The starting design is a 67-residue minibinder that lays its first β-strand alongside a strand of its target, MADS-box transcription factor 27 from flowering plants (Mesangiospermae), and rests its helix against a target helix.

Target sequence: MGRGKIVIRRIDNSTSRQVTFSKRRNGLLKKAKELAILCDAEVGLVIFSGTGRLYDYSSTSMKSVFDRYKKAKGESHMTTASEARIWQEEAANLRQQLQNLQENQRKLTGEELSGLSVKDLQNLENRLEMSLRGVRMKKEQILKDEIQELNRKGYLVHQENLELYKKLNLIQENLELYKKVLNKS

Starting design: GTEIVVFIFDGNRNSKNVFTIDPDGKTVKARFYTYYMNPDGSLAKEEEKEMEILPEELEDYMEEFRQ

In silico complex, binder last:
Amino acid sequence: MGRGKIVIRRIDNSTSRQVTFSKRRNGLLKKAKELAILCDAEVGLVIFSGTGRLYDYSSTSMKSVFDRYKKAKGESHMTTASEARIWQEEAANLRQQLQNLQENQRKLTGEELSGLSVKDLQNLENRLEMSLRGVRMKKEQILKDEIQELNRKGYLVHQENLELYKKLNLIQENLELYKKVLNKS
Amino acid sequence: GTEIVVFIFDGNRNSKNVFTIDPDGKTVKARFYTYYMNPDGSLAKEEEKEMEILPEELEDYMEEFRQ
Repeated sequence: MGRGKIVIRRIDNSTSRQVTFSKRRNGLLKKAKELAILCDAEVGLVIFSGTGRLYDYSSTSMKSVFDRYKKAKGESHMTTASEARIWQEEAANLRQQLQNLQENQRKLTGEELSGLSVKDLQNLENRLEMSLRGVRMKKEQILKDEIQELNRKGYLVHQENLELYKKLNLIQENLELYKKVLNKS
Repeated sequence: GTEIVVFIFDGNRNSKNVFTIDPDGKTVKARFYTYYMNPDGSLAKEEEKEMEILPEELEDYMEEFRQ
């Protein structure tokens, strides 16, 4: 048995599997969904990455998961510390997103264009075009949905009007018949 | 390190499982907290277990909590 001289190959195999952690993370999300369905259980999954990014999943809501966990523990142990860490990381993520949005907003208003190269300006222009397309798409979908709803309502009103005209015609026919009976003609 | 927290509630047994992946990505410290509930909803018993596992075993140890 060629010990000691072949050990390197095992380490490479182990490292290769570890390099696919992003795929492993997606598998964990899939497994959590399966557990929620298979066991008819309320499942919560929270992943804190080493880069400070938060990933979460819940079969219901994370608030519901935390509330049930607090009730189960009676709020006595590390629940408050774990919950505070989760909210602290979420707050940090939201602050970073806000800062990024504010920086992009300043570029859109032209406040931080000085010192940018032509390449930087072209990259900014491309980002603005992508954002504008997204806004246009959302606006068009909202207007399309409103038009569809108005058309549906218009069709319902038209159908009601047709029924009212049918009723009016019947009333008119009955009145004409009643007039004939009264006249004995 | 990356930290993964799993909460599972199935009525009579509730669990919080914490997996901490070492920075080198080679080992995972797993800590299992299980809370057994009385029929009236009060806490009857809690258990804690700690072990070291391989990253490829993460999904396996999620499944075993269901049993």

Every structure and outcome described here reflects a computational model's view of the interface, and none comes from an experiment.

Binder residues E3, V5, F7 and F9 form backbone hydrogen bonds with target F48, V46, G44 and E42, respectively. The two binder phenylalanines also reach the target helix that carries V65, F66, R68 and Y69, while binder N14, K16, Y35 and M37 cover its continuation from Y69 to K73. On the other flank, binder I4 touches target L28 and I47, and L58, E59, M62, E63 and R66 of the binder helix follow the target from R24 to C39. Each variant is compared with the working design, the best one so far, which is initially this one.

## Variant 1: E46P

E46P leaves predicted affinity essentially unchanged. Position 46 lies in the binder's fourth strand, where neither glutamate nor proline keeps a contact with the target. Proline often disrupts strands, yet here the interface merely exchanges binder M37 for Y35 against target A72. The substitution is not kept.

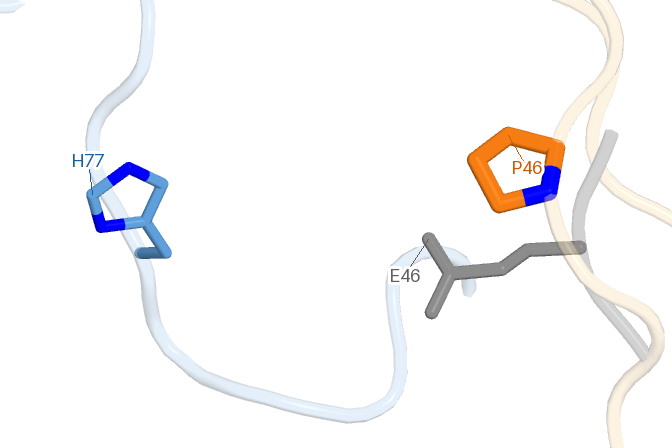
E46P is shown with target H77, with the old side chain in gray, the new one in orange and the target in blue. Here and below, any dashes link polar atoms that lie close in one sampled model; the discussion ignores those that don't recur across predictions.

## Variant 2: V18I/R66A

V18I/R66A comes out level in the prediction, and the starting design stays. Binder position 18, in the second strand, does not engage the target with either side chain. Alanine at 66 gives up the arginine's contact with target C39, and binder M62 leaves target L35, apparently at little net cost.

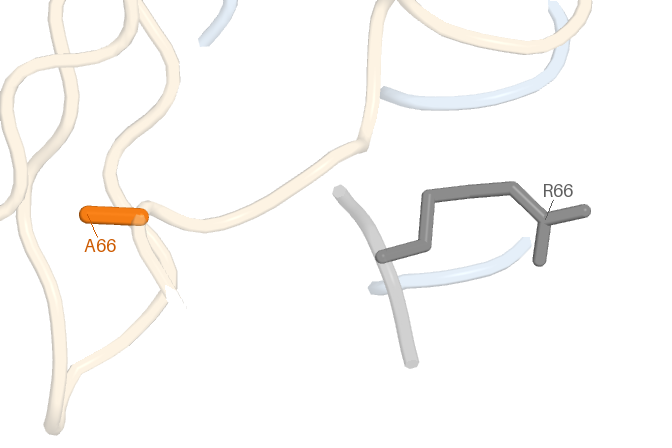
R66A is shown with the old binder laid onto the new pose and no target residue near enough to draw.

## Variant 3: F7S/F9D

F7S/F9D brings a large predicted loss. In the working design, binder F7 lies against target G44, V65, F66 and Y69, and binder F9 against target E42, V65, R68 and Y69. With small polar residues in their place, the model cannot position the binder reliably. Loss of buried aromatic surface is the likely cause, though the two substitutions cannot be weighed separately.

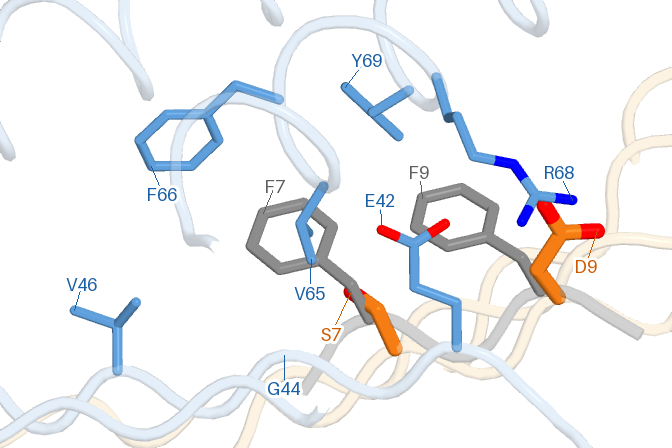
F7S/F9D is laid onto the earlier design's pose, among target E42, G44, V46, V65, F66, R68 and Y69.

## Variant 4: V5I/R66A

With V5I/R66A, predicted affinity increases sharply, and the pair enters the working design. Binder I5 keeps the valine's backbone pairing with target V46, while A66 gives up target C39. The binder settles into a shifted pose, in which its I21 meets target R24 and its M62 leaves target L35.

R66A made no difference alongside V18I, which suggests a role for isoleucine 5, but neither substitution is tested alone. The local contacts do not explain a gain this large, which may come from the change in pose.

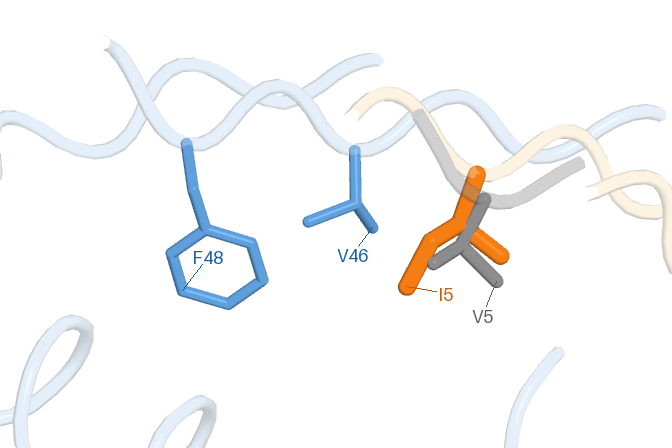
V5I is shown beside target V46 and F48.

## Variant 5: N14V

N14V is predicted to stabilize the complex and is carried forward. The asparagine, in the binder's second strand, only grazes target R68 and A72, whereas valine sits against A72. A compact nonpolar side chain is a natural partner for an alanine methyl group, and valine's preference for strands may also help.

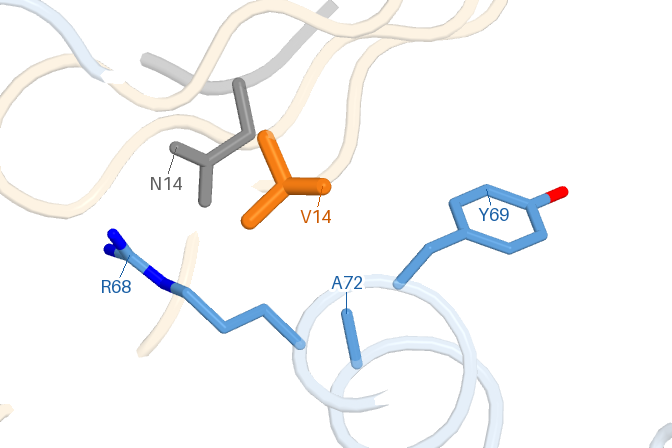
N14V is shown with target R68, Y69 and A72.

## Variant 6: E59D/M62S

E59D/M62S is much less likely to bind, by the model. Binder M62 spans target L28, K31 and A32, a patch that serine scarcely reaches. Shortening binder E59 trades packing against target G27 and K31 for a salt bridge with target R24. Binder I21 and L58 both lose that arginine, and binder E63 loses target L35. The new charge pair seems a poor exchange for close packing between the helices.

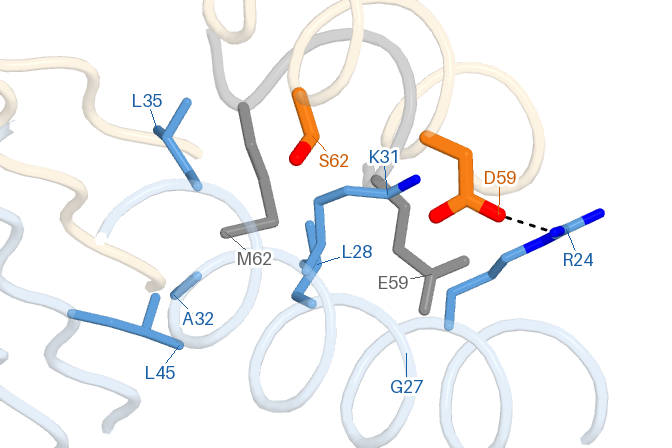
M62S and E59D are shown with target R24, G27, L28, K31, A32, L35 and L45.

## Variant 7: I5A/L58I

Predicted affinity decreases with I5A/L58I. Alanine at binder position 5 retains the backbone bond to target V46, but the pose moves. In the binder helix, L58 rests against target R24, whereas isoleucine only brushes R24 and L28. Alanine's weaker strand preference or the looser helix contact could be responsible, and this pair alone cannot distinguish them.

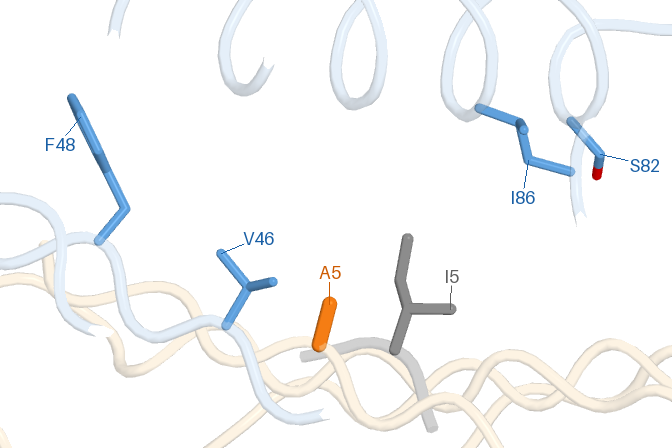
I5A is shown with target V46, F48, S82 and I86.

## Variant 8: F7G/E59G

F7G/E59G comes out far behind in the prediction, and the model finds no dependable placement for it. The substitutions remove the ring that covers target G44, V65, F66 and Y69, along with the side chain that meets target G27 and K31. Glycine also tends to loosen both strands and helices, so the binder's own fold may suffer along with its packing.

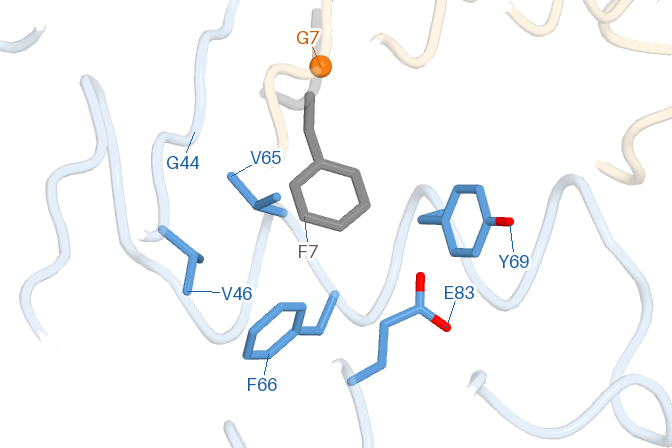
F7G is laid onto the earlier design's pose, with target G44, V46, V65, F66, Y69 and E83.

## Variant 9: L58I

On its own, L58I makes no appreciable difference to predicted affinity and is not adopted. Isoleucine again exchanges the leucine's packing against target R24 for glancing contact with R24 and L28. That packing appears dispensable, which points to I5A, alone or in combination, as the source of the loss in variant 7.

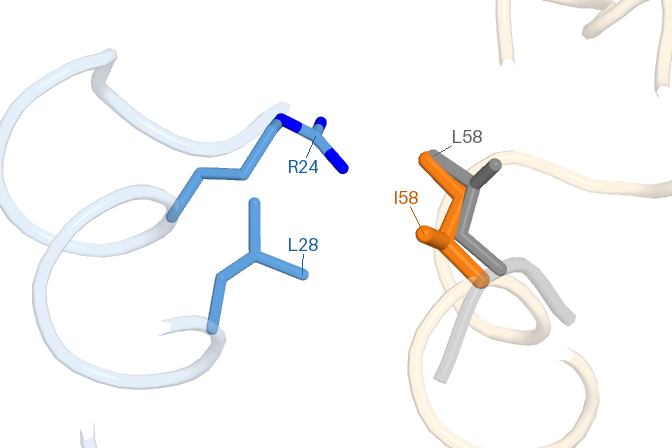
L58I is shown beside target R24 and L28.

## Variant 10: K16R/E59F

K16R/E59F is predicted to destabilize the complex. Binder K16, in the second strand, makes a hydrogen bond to target Y69 and a salt bridge to target E83. Arginine still lies against Y69 but makes neither bond. At binder position 59, phenylalanine keeps target G27 and exchanges K31 for L28. The missing polar bonds are a plausible cause, although a cost from the phenylalanine cannot be excluded.

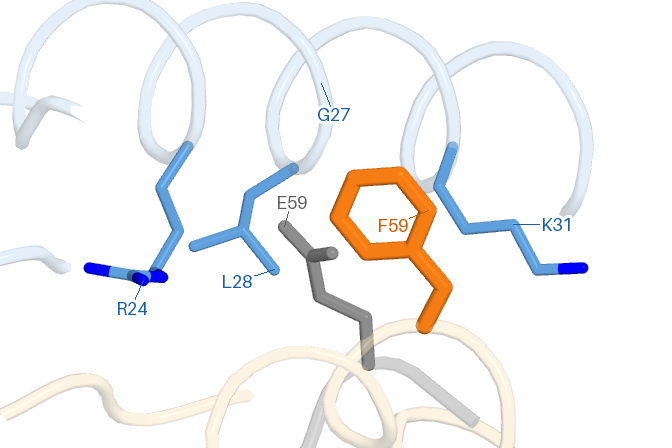
E59F is shown with target R24, G27, L28 and K31.

## Variant 11: L58F

L58F causes a steep decrease in predicted affinity. The phenylalanine loses the leucine's contact with target R24 and finds no lasting partner. Binder I21, E59 and E63 also part from target R24, G27 and L35, respectively, and new contacts, such as binder F65 with target L35, do not compensate. Since isoleucine is tolerated here with little contact, the likelier problem is that the bulky ring disturbs the seating of the helix.

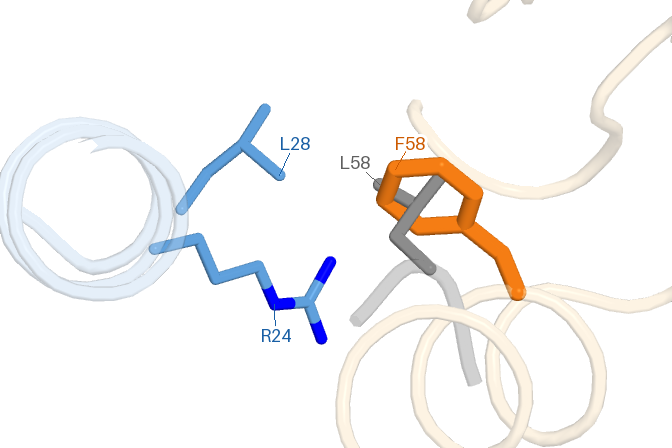
L58F is shown with target R24 and L28.

## Variant 12: I5E

I5E yields neither a predicted gain nor a loss, so isoleucine stays. Glutamate preserves the backbone pairing with target V46 and adds a hydrogen bond to target S82, while binder V14 picks up target Y69. Position 5 evidently need not be hydrophobic, perhaps because the polar bond offsets whatever the isoleucine supplies.

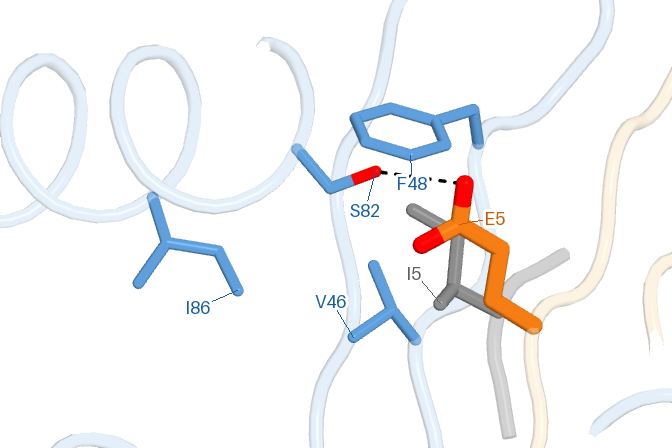
I5E is shown among target V46, F48, S82 and I86.

## Variant 13: I4V/F7S

I4V/F7S is predicted to destabilize the complex severely, leaving the binder's position uncertain. Valine trims the side chain that touches target L28 and I47, and serine removes the ring over target G44 and the adjoining helix. Loss of binder F7 is the common feature of this result and those of variants 3 and 8. That makes it a probable anchor, although it is never replaced alone.

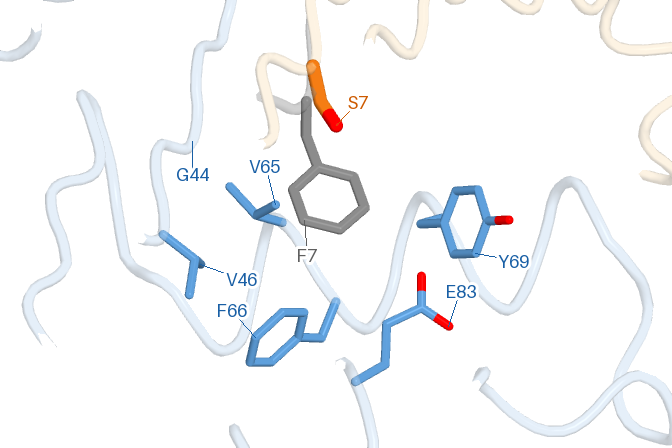
F7S is laid onto the earlier design's pose, beside target G44, V46, V65, F66, Y69 and E83.

## Variant 14: D10K/E59Y

D10K/E59Y comes out ahead in the prediction and becomes the working design. In the binder's first strand, D10 only skims target C39 and A41, whereas lysine donates a hydrogen bond to the C39 backbone. Tyrosine at 59 keeps the glutamate's contacts with target G27 and K31 and adds L28, plausibly because the glycine leaves room for a flat ring.

Binder V14, M62 and E63 gain packing against target Y69, L35 and K31, respectively, while binder L58 leaves target R24. Either substitution, or both, could account for the gain.

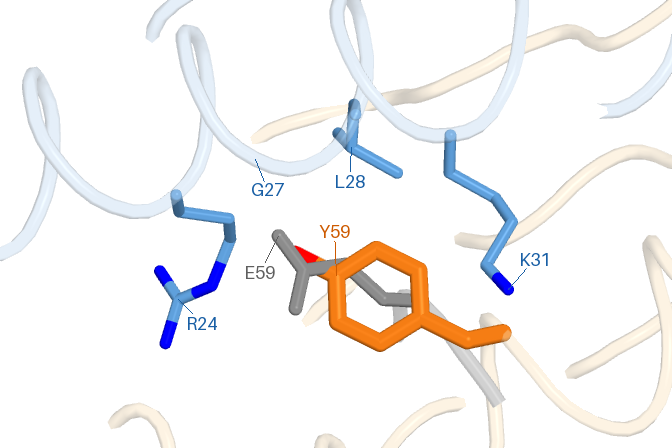
E59Y is shown with target R24, G27, L28 and K31.

## Variant 15: V14I/A66D

V14I/A66D gives a predicted loss. Binder V14 fits against target Y69 and A72, but the larger isoleucine makes only marginal contact there. Binder A66, which by now touches target L35 and C39, loses both as aspartate, and binder Y59 slips off target K31. Both substituted sites seem suited to small nonpolar groups, though their shares of the loss are unresolved.

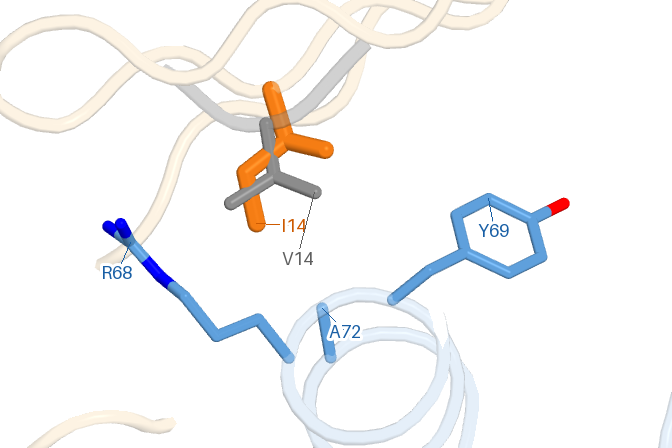
V14I is shown beside target R68, Y69 and A72.

## Variant 16: E3D/F9D

By the model, E3D/F9D is less likely to bind. Binder position 3 keeps its backbone bond and packing with target F48. Aspartate at 9 retains the strand pairing and forms a salt bridge with target R68, but it gives up the ring's contacts with target V65 and Y69 and puts a negative charge near target E42. The pose shifts, bringing binder G11 and V14 to target R68. Lost packing and charge repulsion probably outweigh the new interactions.

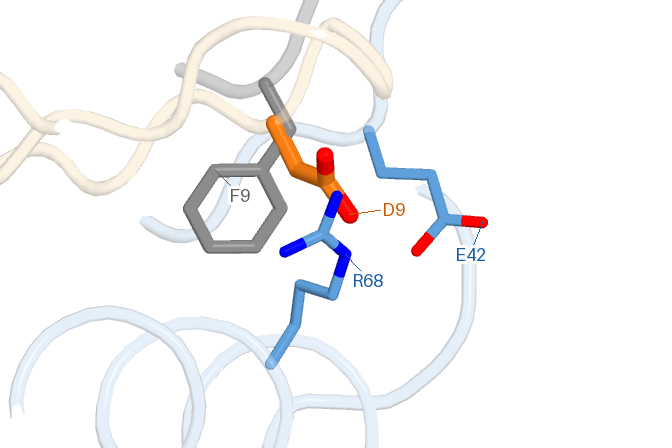
F9D is shown with target E42 and R68, with the old binder laid onto the new pose.

## Variant 17: Y35F

Predicted affinity holds steady with Y35F, and the working design keeps its tyrosine. Either ring, projecting from the binder's third strand, lies against target Y69, A72 and K73, so the hydroxyl appears to contribute little.

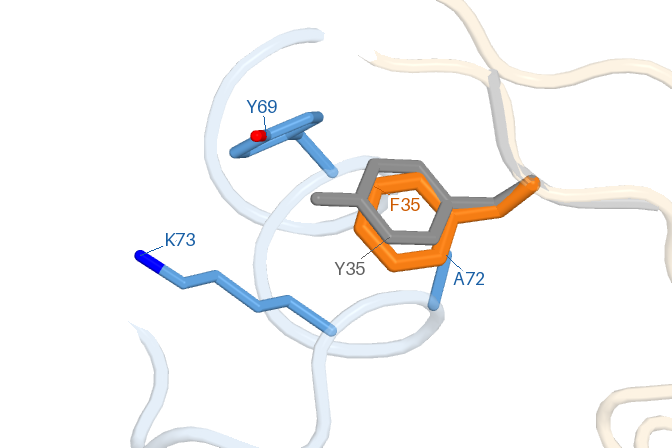
Y35F is shown with target Y69, A72 and K73, with the old binder laid onto the new pose.

## Variant 18: K10L/Y59W

K10L/Y59W falls far behind in the prediction. Leucine at binder position 10 touches target A41 but cannot make the lysine's hydrogen bond to target C39. Tryptophan meets target G27, L28 and K31 just as tyrosine does, while binder E63 loses target L35. The missing bond and the larger ring may both matter, but such modest contact changes do not fully explain the size of the loss.

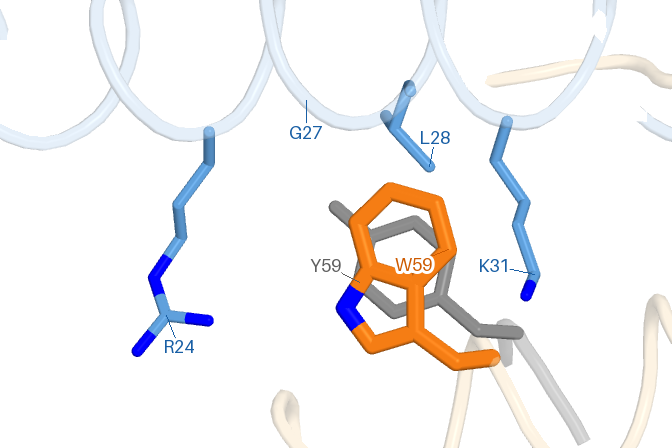
Y59W is shown with target R24, G27, L28 and K31.

## The final design

The best design overall is variant 14, which carries V5I/D10K/N14V/E59Y/R66A relative to the start. It comes out far ahead of the starting design in the prediction, and the model is confident of its interface.

Final sequence: GTEIIVFIFKGNRVSKNVFTIDPDGKTVKARFYTYYMNPDGSLAKEEEKEMEILPEELYDYMEEFAQ

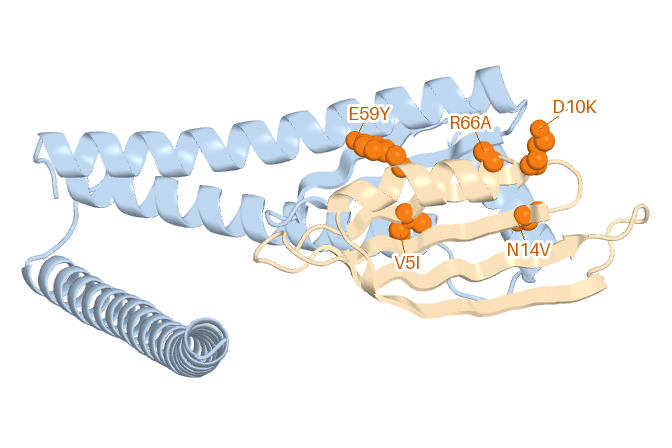
The whole final complex is shown with the target in pale blue, the binder in pale orange and the side chains that differ from the start as orange spheres.

## What the target wants

The predictions favor a binder strand that pairs with target E42 to F48 through positions 3, 5, 7 and 9, with phenylalanines at 7 and 9 reaching target V65 and Y69. Position 5 accepts isoleucine or glutamate, while alanine appears less suitable. Around target Y69 and A72, the preferred binder residues are a compact valine at 14, lysine at 16, and either tyrosine or phenylalanine at 35.

Along the target helix from G27 to C39, the favored combination is binder tyrosine at 59, methionine at 62, a glutamate at 63 to pair with target K31, and alanine at 66, with lysine at 10 bonding to the backbone of target C39. Much of this evidence comes from paired substitutions, so it supports the combination more firmly than any one member.

The clearest things to avoid, by the model, are removing the ring at binder position 7 and placing phenylalanine at 58. Short polar replacements at 9, 59, 62 and 66 also accompany predicted losses, even where they create a salt bridge, which suggests that this surface rewards well-fitted nonpolar packing more than added charge pairs.